Scientist: The surface this antibody Fv covers is a mostly helical patch, edged by loops and strands, on a DUF3223 domain-containing protein from Pseudomonadota.

The target sequence is MAKAQPIEIAGHEFARKADALAFMKVMLNRYRPGDIVSTVDGAFLVEALKRHPDATSKIGPGVRNFEVRSADYGTQCFWILRTDGSEERFSYKKCV

The starting binder is VH: DVKLVESGGGLVKLGGSLKLSCAASGFTNNNAFESWVRQTPEKRLELVATIYVGGSLKYHPDTMKGRFTISRDNAKNTLYLQMSSLKSEDTALYYCARTQGSGRLIYEYWGQGTTLTVSS VL: DVVMTQTPLSLPVSLGDPASISCRSSQSLLHSDGNNYLHWYLQKPGQSPKLLIYKASNRASGVPDKFSGSGSGTDFTLKISRVEAEDQGVYFCSQSLDESVTFGGGTKLEIK

The predicted pose of the binder on its target:
């Protein structure tokens, strides 16, 4: 089993993937569906999103904001609001 | 050799408009916030607006919404504040401030400020 | 908005004496990440503000160890172990728990 790799996102250092996932889960749960993510949390999410396997297509022309929306089984997820008005869901779990 | 230099201040009549600039130099990455912070004649410091340099995210306090718009030209490394419908309470020294990183709004770098005076 | 209250407003101090400045917030500044997002700035006469202490107790780069910050939640203190002439100015506390940054009213430190 490979040793856990430290991760740095937006100046935050995480000893393991699980720590970064927990941090983003706590972040997500500070919001309710329909909420716009704050500028500070949003900046973290922009840097996390750059690590996503599909980062180029997810970011597109640029990220204007993030929103939290309802998902399956009473859960919620982040949505990218792009500068051109387009929108797309992303999984923060794929950003680590 | 990092530097922030504000410009564009001056005397403006009530209801007028003005655009402030802040030239940034020497910074090597865009994982930072830049803000306009003003100091009133009573010496109180107030946040006016914030932009994330590494993206398009912006914040305006409710008291500033609709009248002030922050923007940035990343090719020129220049921050802007478009101000309109100016009121006497907007008279202040306007600072450009920048964070060291993108984690929190902790202003490591400040310019010298540019003065806006709003006259009747 | 989080209201930041500093005491005292004016702080005359003899050369070489210690000084202590209090900052109180209307809400806890302890974030769920375990950090207190309370910062201290010094504005010397005729100058821009300069960061002294961030996240309650961490000295900014180049700040001498005579400056120390402490506190948690809603009550914070900046201490200067021995005041020198170059320490004169207005000290501001600031909170940045999130995007709505607010500042205290300032404490003017003067050599008497």
């Amino acid at each position: 089993m490979a040793k856990a790799q430290p991760i740095e996102i937006a100046g935050h250092e995480f000893a393991r993937k699980a720590d970064a996932l927990a941090f983003m889960k706590v972040m997500l749960n500070r919001y309710r569906p329909g909420d716009i993510v704050s500028t500070v949390d949003g900046a973290f999410l922009v840097e996390a999103l750059k690590r996503h396997p599909d980062a180029t297509s997810k970011i597109g022309p640029g990220v204007r904001n993030f929103e939290v929306r309802s998902a399956d089984y009473g859960t919620q997820c982040f949505w990218i609001l792009r500068t051109d008005g387009s929108e797309e869901r992303f999984s923060y779990k794929k950003c680590v | 050799d990092v530097k922030l230099v504000e410009s564009g201040g001056g005397l403006v009549k009530l209801g007028g408009s003005l655009k402030l600039s802040c030239a940034a130099s020497g910074f090597t990455n865009n994982n930072a916030f830049e803000s306009w912070v003003r100091q009133t004649p009573e010496k109180r410091l107030e946040l006016v607006a914030t932009i994330y340099v590494g993206g398009s995210l912006k914040y305006h306090p409710d008291t500033m919404k609709g009248r002030f718009t922050i923007s940035r030209d990343n090719a020129k490394n220049t921050l802007y504040l478009q101000m309109s419908s100016l009121k006497s309470e907007d008279t202040a020294l306007y600072y450009c401030a920048r964070t060291q990183g993108s984690g929190r709004l902790i202003y490591e770098y400040w310019g010298q400020g540019t003065t806006l005076t709003v006259s009747s | 908005d989080v209201v930041m209250t500093q005491t005292p407003l004016s702080l005359p101090v003899s050369l070489g004496d210690p000084a202590s400045i209090s900052c109180r917030s209307s809400q806890s500044l302890l974030h769920s990440d375990g950090n207190n997002y309370l910062h201290w700035y010094l504005q010397k006469p005729g100058q821009s503000p300069k960061l002294l202490i961030y996240k309650a107790s961490n000295r900014a780069s180049g700040v001498p160890d005579k400056f120390s910050g402490s506190g948690s939640g809603t009550d914070f203190t900046l201490k200067i172990s021995r005041v020198e002439a170059e320490d004169q100015g207005v000290y501001f506390c600031s909170q940045s728990l999130d995007e709505s940054v607010t500042f205290g009213g300032g404490t003017k430190l003067e050599i008497k």

What holds them together?

Colleague: Every structure and outcome here comes from prediction, with no binding measured in an experiment. Numbering runs sequentially along each chain, and residues not marked heavy or light are the target's. The heavy chain lies across the helix bearing Thr39, Val40, Ala43, Val46 and Glu47, while the light chain hydrogen-bonds to Arg30, Ser38 and Thr39.

Scientist: The first trial pairs heavy F33Y with light S32L. Heavy Phe33 rests on Thr39, Val40 and Ala43, and light Ser32 hydrogen-bonds to Arg30. What happens?

Colleague: The pair is predicted to impair binding severely. The tyrosine keeps only Ala43, and the leucine, with no hydroxyl to offer, loses Arg30. Heavy Ser102 settles against Ala10, but heavy Leu105 leaves Val40 and light Glu99 drops a hydrogen bond to Thr39. Either edit could be responsible.

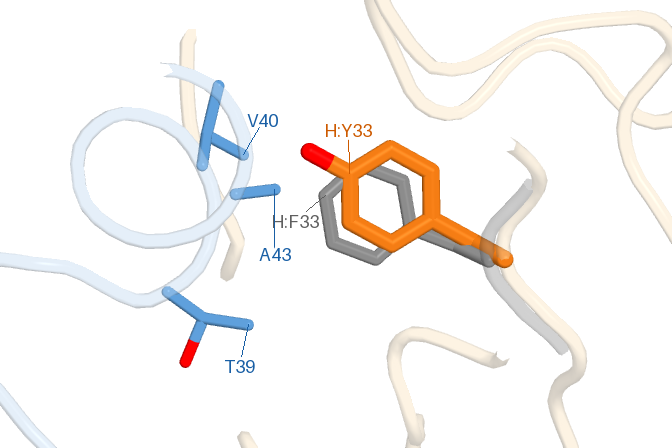
Heavy F33Y beside Thr39, Val40 and Ala43, with the old side chain gray, the new one orange and target residues blue. Only one of the repeated predictions is pictured each time, with dashes for its possible hydrogen bonds; a bond that most other predictions lack is treated as absent in the text.

Scientist: What about heavy L57W with light D33V? Heavy Leu57 lies against Gly42, Ala43, Val46 and Asn65, while light Asp33 has no lasting contact.

Colleague: They are strongly disfavored by the calculation, which cannot place the binder reliably. Tryptophan may be too bulky so close to the helix, though the light edit could also matter.

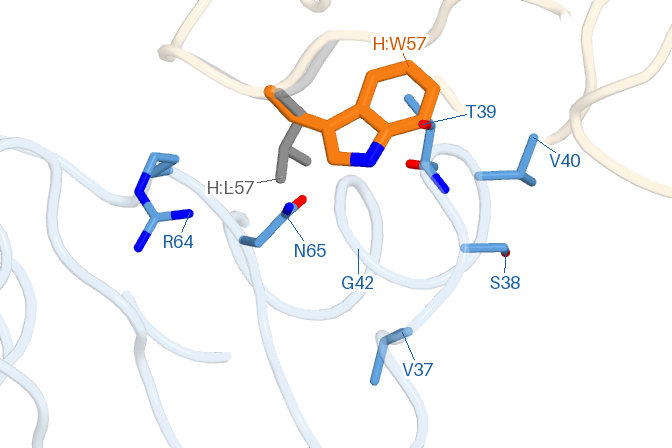
Heavy L57W, laid onto the earlier design's pose, near Thr39, Val40, Gly42, Arg64 and Asn65.

Scientist: Heavy Ser56, in CDR-H2, just grazes Val63, Arg64 and Thr83. How does heavy S56G fare?

Colleague: It is expected to hurt. Glycine holds no contact, and light Glu99 loses a hydrogen bond to Thr39. Removing the side chain may loosen the loop and shift the binder.

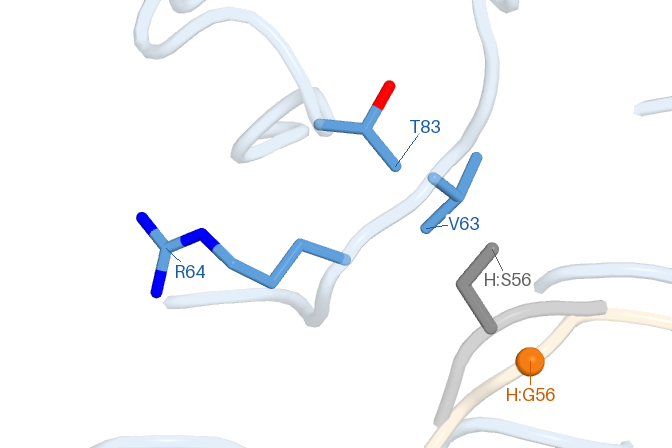
Heavy S56G near Val63, Arg64 and Thr83.

Scientist: And heavy S56N, replacing that same lightly touching serine?

Colleague: This edit is predicted to improve binding, and it becomes the running best. Asparagine sits against Thr83, in a target loop. Its extra length probably closes a gap while keeping a polar group at the interface's edge.

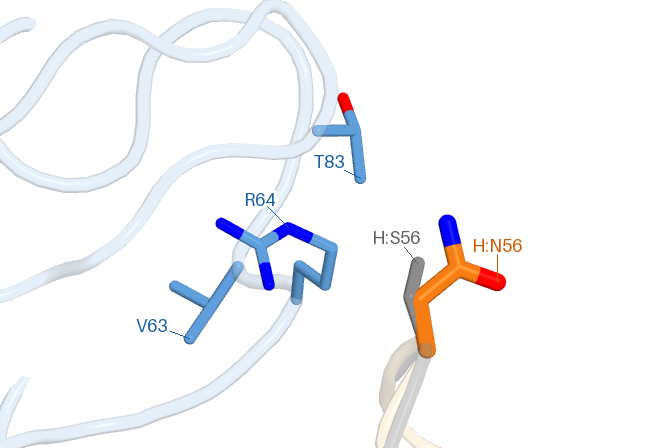
Heavy S56N near Val63, Arg64 and Thr83.

Scientist: With that carried forward, what does heavy R104K do? The arginine, in CDR-H3, leans on Val40.

Colleague: It is expected to hurt badly. Lysine finds no stable contact, and light Asp98 and light Glu99 lose their hydrogen bonds to Ser38 and Thr39, although heavy Asn31 gains one to the Ala10 backbone. Both side chains are positive, so arginine's length and flat end probably matter more than charge alone.

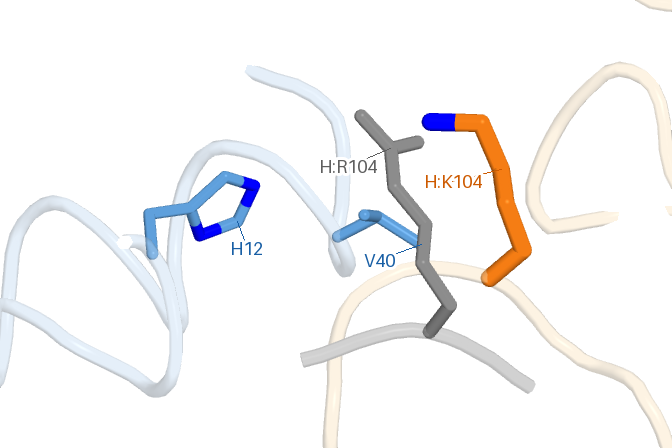
Heavy R104K near His12 and Val40.

Scientist: Take heavy Y59L with light D98Y. Heavy Tyr59 touches Thr39, and light Asp98 hydrogen-bonds to Ser38.

Colleague: The calculation heavily disfavors the combination and gives no dependable pose. Losing a ring beside Thr39 or a compact hydrogen-bond acceptor beside Ser38 could each explain it.

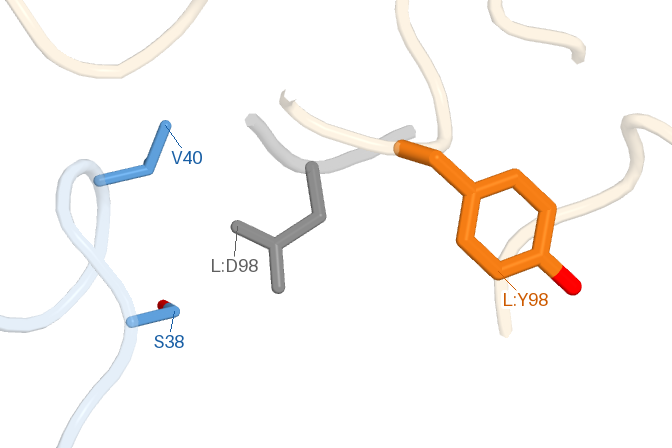
Light D98Y near Ser38 and Val40.

Scientist: Suppose heavy F33Y comes with heavy K58M. The phenylalanine covers Thr39, Val40 and Ala43, and the lysine only brushes Thr39.

Colleague: Together they are predicted to impair binding greatly. The tyrosine keeps Val40 and Ala43 but loses Thr39, the methionine still only brushes Thr39, and heavy Ser102 moves against Ala10. Both variants with this tyrosine lose its Thr39 contact, hinting that the hydroxyl fits poorly, but neither tests it alone.

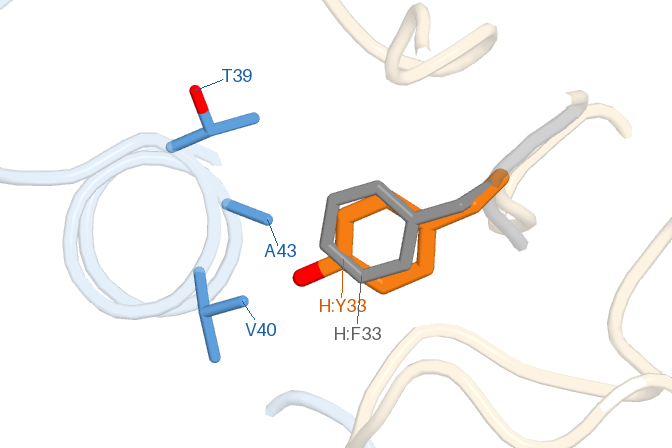
Heavy F33Y near Thr39, Val40 and Ala43.

Scientist: Heavy Tyr52 lies along Ala43, Val46 and Glu47, and hydrogen-bonds to Glu47. What comes of heavy Y52M?

Colleague: That single edit is expected to hurt a great deal, leaving the binder's placement uncertain. Methionine is hydrophobic, but has neither a rigid ring to cover the helix nor a hydroxyl for the carboxylate. The site probably needs one or both.

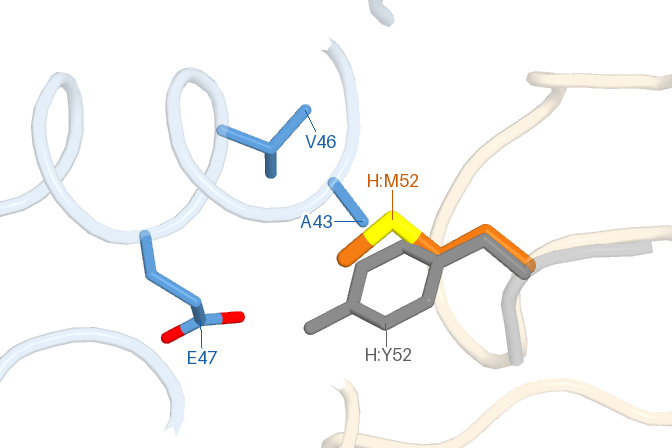
Heavy Y52M near Ala43, Val46 and Glu47.

Scientist: How about heavy N56H with heavy L57I? In the running best, the asparagine meets Thr83, and the leucine meets Gly42, Ala43 and Val46.

Colleague: These are sharply disfavored by the calculation. Histidine reaches Gly62 as well as Thr83, and isoleucine trades Ala43 for Thr39 and Phe66. Heavy Asn31 gains a hydrogen bond to the Ala10 backbone, but heavy Leu105 leaves Val40, and light Asp98 and light Glu99 lose hydrogen bonds to Ser38 and Thr39. The reshaped loop may gain local contacts by tilting the binder away from others.

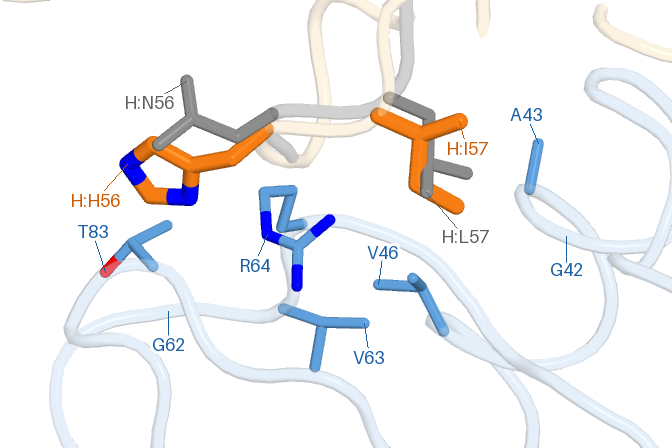
Heavy L57I and heavy N56H near Gly42, Ala43, Val46, Gly62 and Thr83.

Scientist: Consider heavy L105W with light D98L. The old residues touch Val40 and hydrogen-bond to Ser38, respectively.

Colleague: The edits are predicted to impair binding severely, and no trustworthy arrangement emerges. Tryptophan may crowd Val40, and a leucine side chain cannot hydrogen-bond to Ser38. Their effects can't be separated.

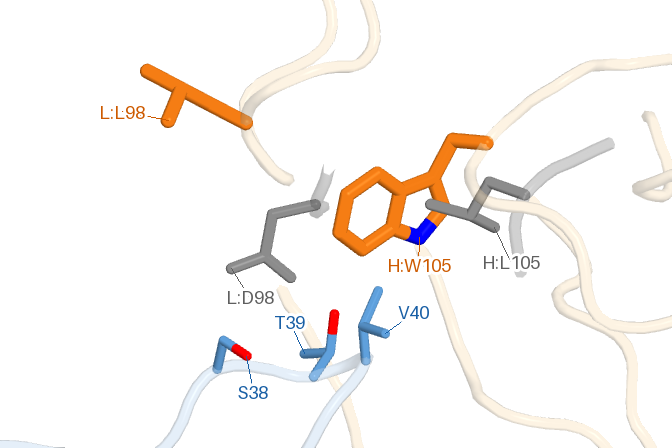
Heavy L105W and light D98L near Ser38, Thr39 and Val40.

Scientist: What if heavy F33I joins heavy Y59L? Both original rings touch Thr39, and heavy Phe33 also covers Val40 and Ala43.

Colleague: Expect that to hurt substantially, with the modelled pose left in doubt. Branched aliphatic side chains may not reproduce the broad cover the rings give, though either replacement might be the main cause.

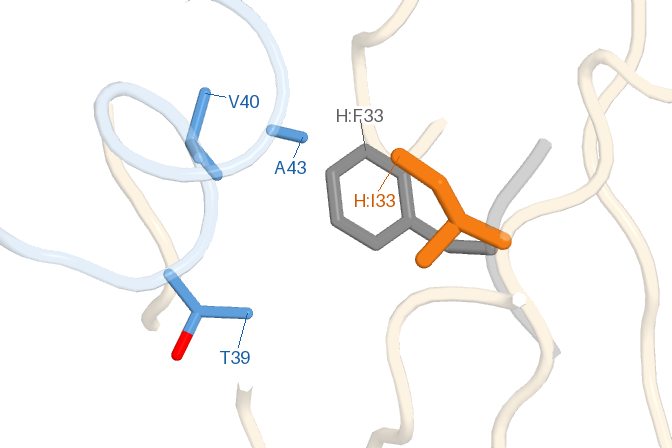
Heavy F33I, laid onto the earlier design's pose, near Thr39, Val40 and Ala43.

Scientist: Another trial combines heavy N56I and light E99H. Heavy Asn56 meets Thr83. Light Glu99, in CDR-L3, rests on Ser38 and Thr39 and hydrogen-bonds to the side chain and backbone of Thr39.

Colleague: The calculation strongly disfavors this and settles on no clear pose. Histidine may be a poor substitute for the carboxylate, and isoleucine removes the polar group near Thr83, so both are suspects.

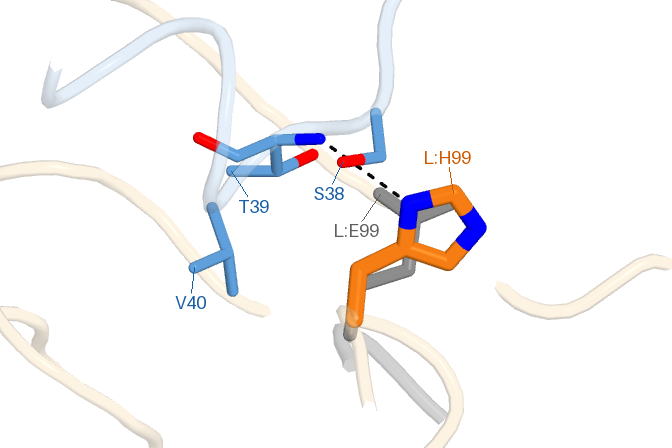
Light E99H near Ser38, Thr39 and Val40.

Scientist: And light E99L with heavy Y59L, changing both that hydrogen-bonding glutamate and the tyrosine against Thr39?

Colleague: A large predicted impairment of binding follows, again without a reliable complex. Leucine cannot accept the glutamate's hydrogen bonds. However, heavy Y59L fares badly with every partner edit, so it may carry some or all of the cost.

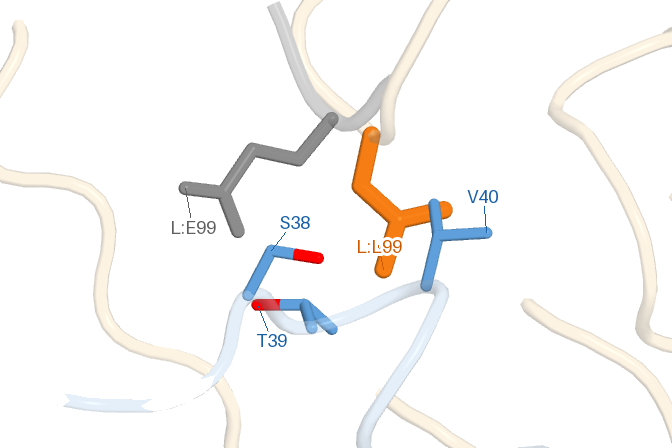
Light E99L, laid onto the earlier design's pose, near Ser38, Thr39 and Val40.

Scientist: Heavy Asn31, in CDR-H1, starts out against Glu47 but touches Ala10 in the running best. What does heavy N31S do?

Colleague: Predicted binding is about unchanged, so the edit is not kept. Serine gives up Ala10 and hydrogen-bonds to Glu47, apparently an even trade.

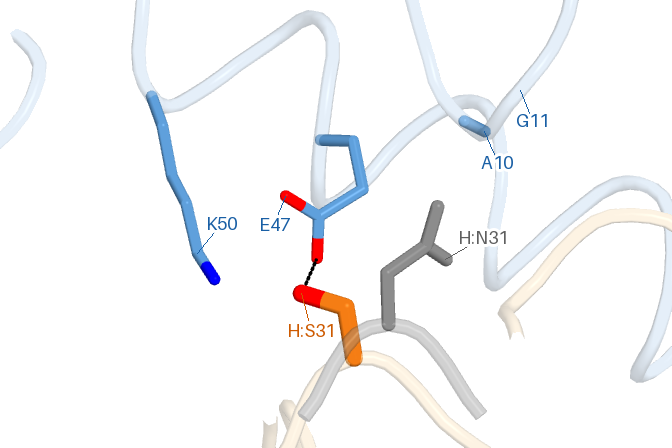
Heavy N31S near Ala10, Gly11, Glu47 and Lys50.

Scientist: What about heavy N31L with heavy S102A? The asparagine touches Ala10, while the serine skims Ala10 and His12.

Colleague: The pair is expected to help and becomes the running best. Leucine spans Ala10 and Glu47, while alanine only skims Ala10. A nonpolar side chain plausibly suits the alanine's methyl group and the glutamate's carbon stem, though neither edit is isolated.

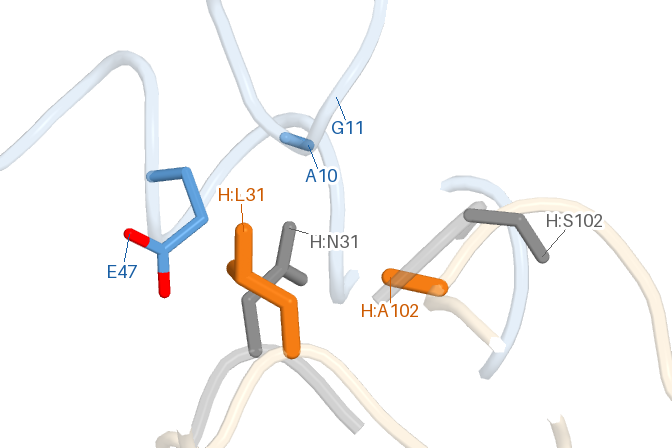
Heavy N31L and heavy S102A near Ala10, Gly11 and Glu47.

Scientist: On that design, take heavy G103T with light E99D. The glycine hardly reaches Val40, and the glutamate rests on Ser38 and Thr39, hydrogen-bonding to the latter.

Colleague: These edits are favored by the calculation and are kept. Threonine lies against His12, on a target strand. Aspartate preserves the glutamate's contacts and adds a hydrogen bond to the Val40 backbone. The shorter carboxylate may fit the exposed amides at the helix's start, while threonine may fill empty space. Either or both could account for the gain.

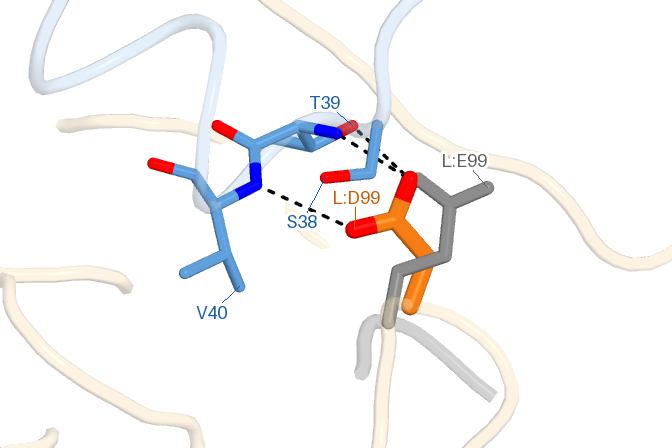
Light E99D near Ser38, Thr39 and Val40.

Scientist: Which design is best overall?

Colleague: That one, carrying heavy N31L, S56N, S102A and G103T, plus light E99D. It is predicted to improve binding greatly over the start, with a confidently modelled interface that also includes a hydrogen bond from the heavy Gly54 backbone to Lys50.

Its sequence is VH: DVKLVESGGGLVKLGGSLKLSCAASGFTNNLAFESWVRQTPEKRLELVATIYVGGNLKYHPDTMKGRFTISRDNAKNTLYLQMSSLKSEDTALYYCARTQGATRLIYEYWGQGTTLTVSS VL: DVVMTQTPLSLPVSLGDPASISCRSSQSLLHSDGNNYLHWYLQKPGQSPKLLIYKASNRASGVPDKFSGSGSGTDFTLKISRVEAEDQGVYFCSQSLDDSVTFGGGTKLEIK

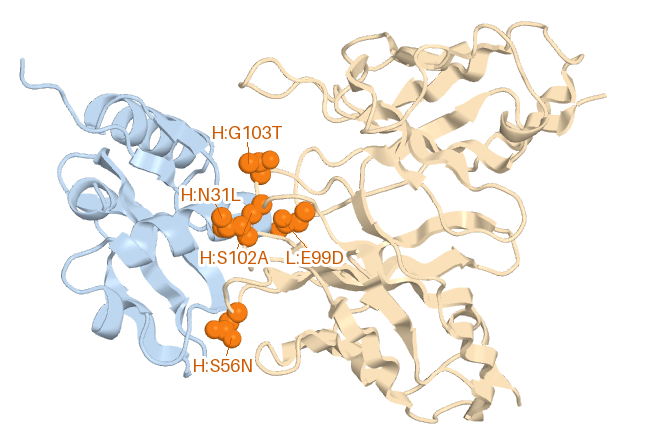
The whole final complex, with the target pale blue, the binder pale orange and side chains that differ from the start as orange spheres.

Scientist: So what does this target want from a binder?

Colleague: The predictions favor close, mostly nonpolar cover of the helix: heavy Phe33 over Thr39, Val40 and Ala43, heavy Leu57 over Gly42, Ala43 and Val46, and heavy Arg104 and heavy Leu105 against Val40. They also favor polar anchors, with heavy Tyr52 bonding to Glu47 and a carboxylate such as light Asp99 facing the Thr39 and Val40 backbone. Around the edge, they favor modest side chains that reach the target: heavy Asn56 at Thr83 and, on paired evidence, heavy Leu31 at Ala10 and heavy Thr103 at His12.

The clearest edits to avoid are heavy Y52M, R104K and S56G, each disfavored alone. Paired trials also caution against adding bulk over the helix, replacing the rings of heavy Phe33 and heavy Tyr59, or removing the light chain's carboxylates beside Ser38 and Thr39.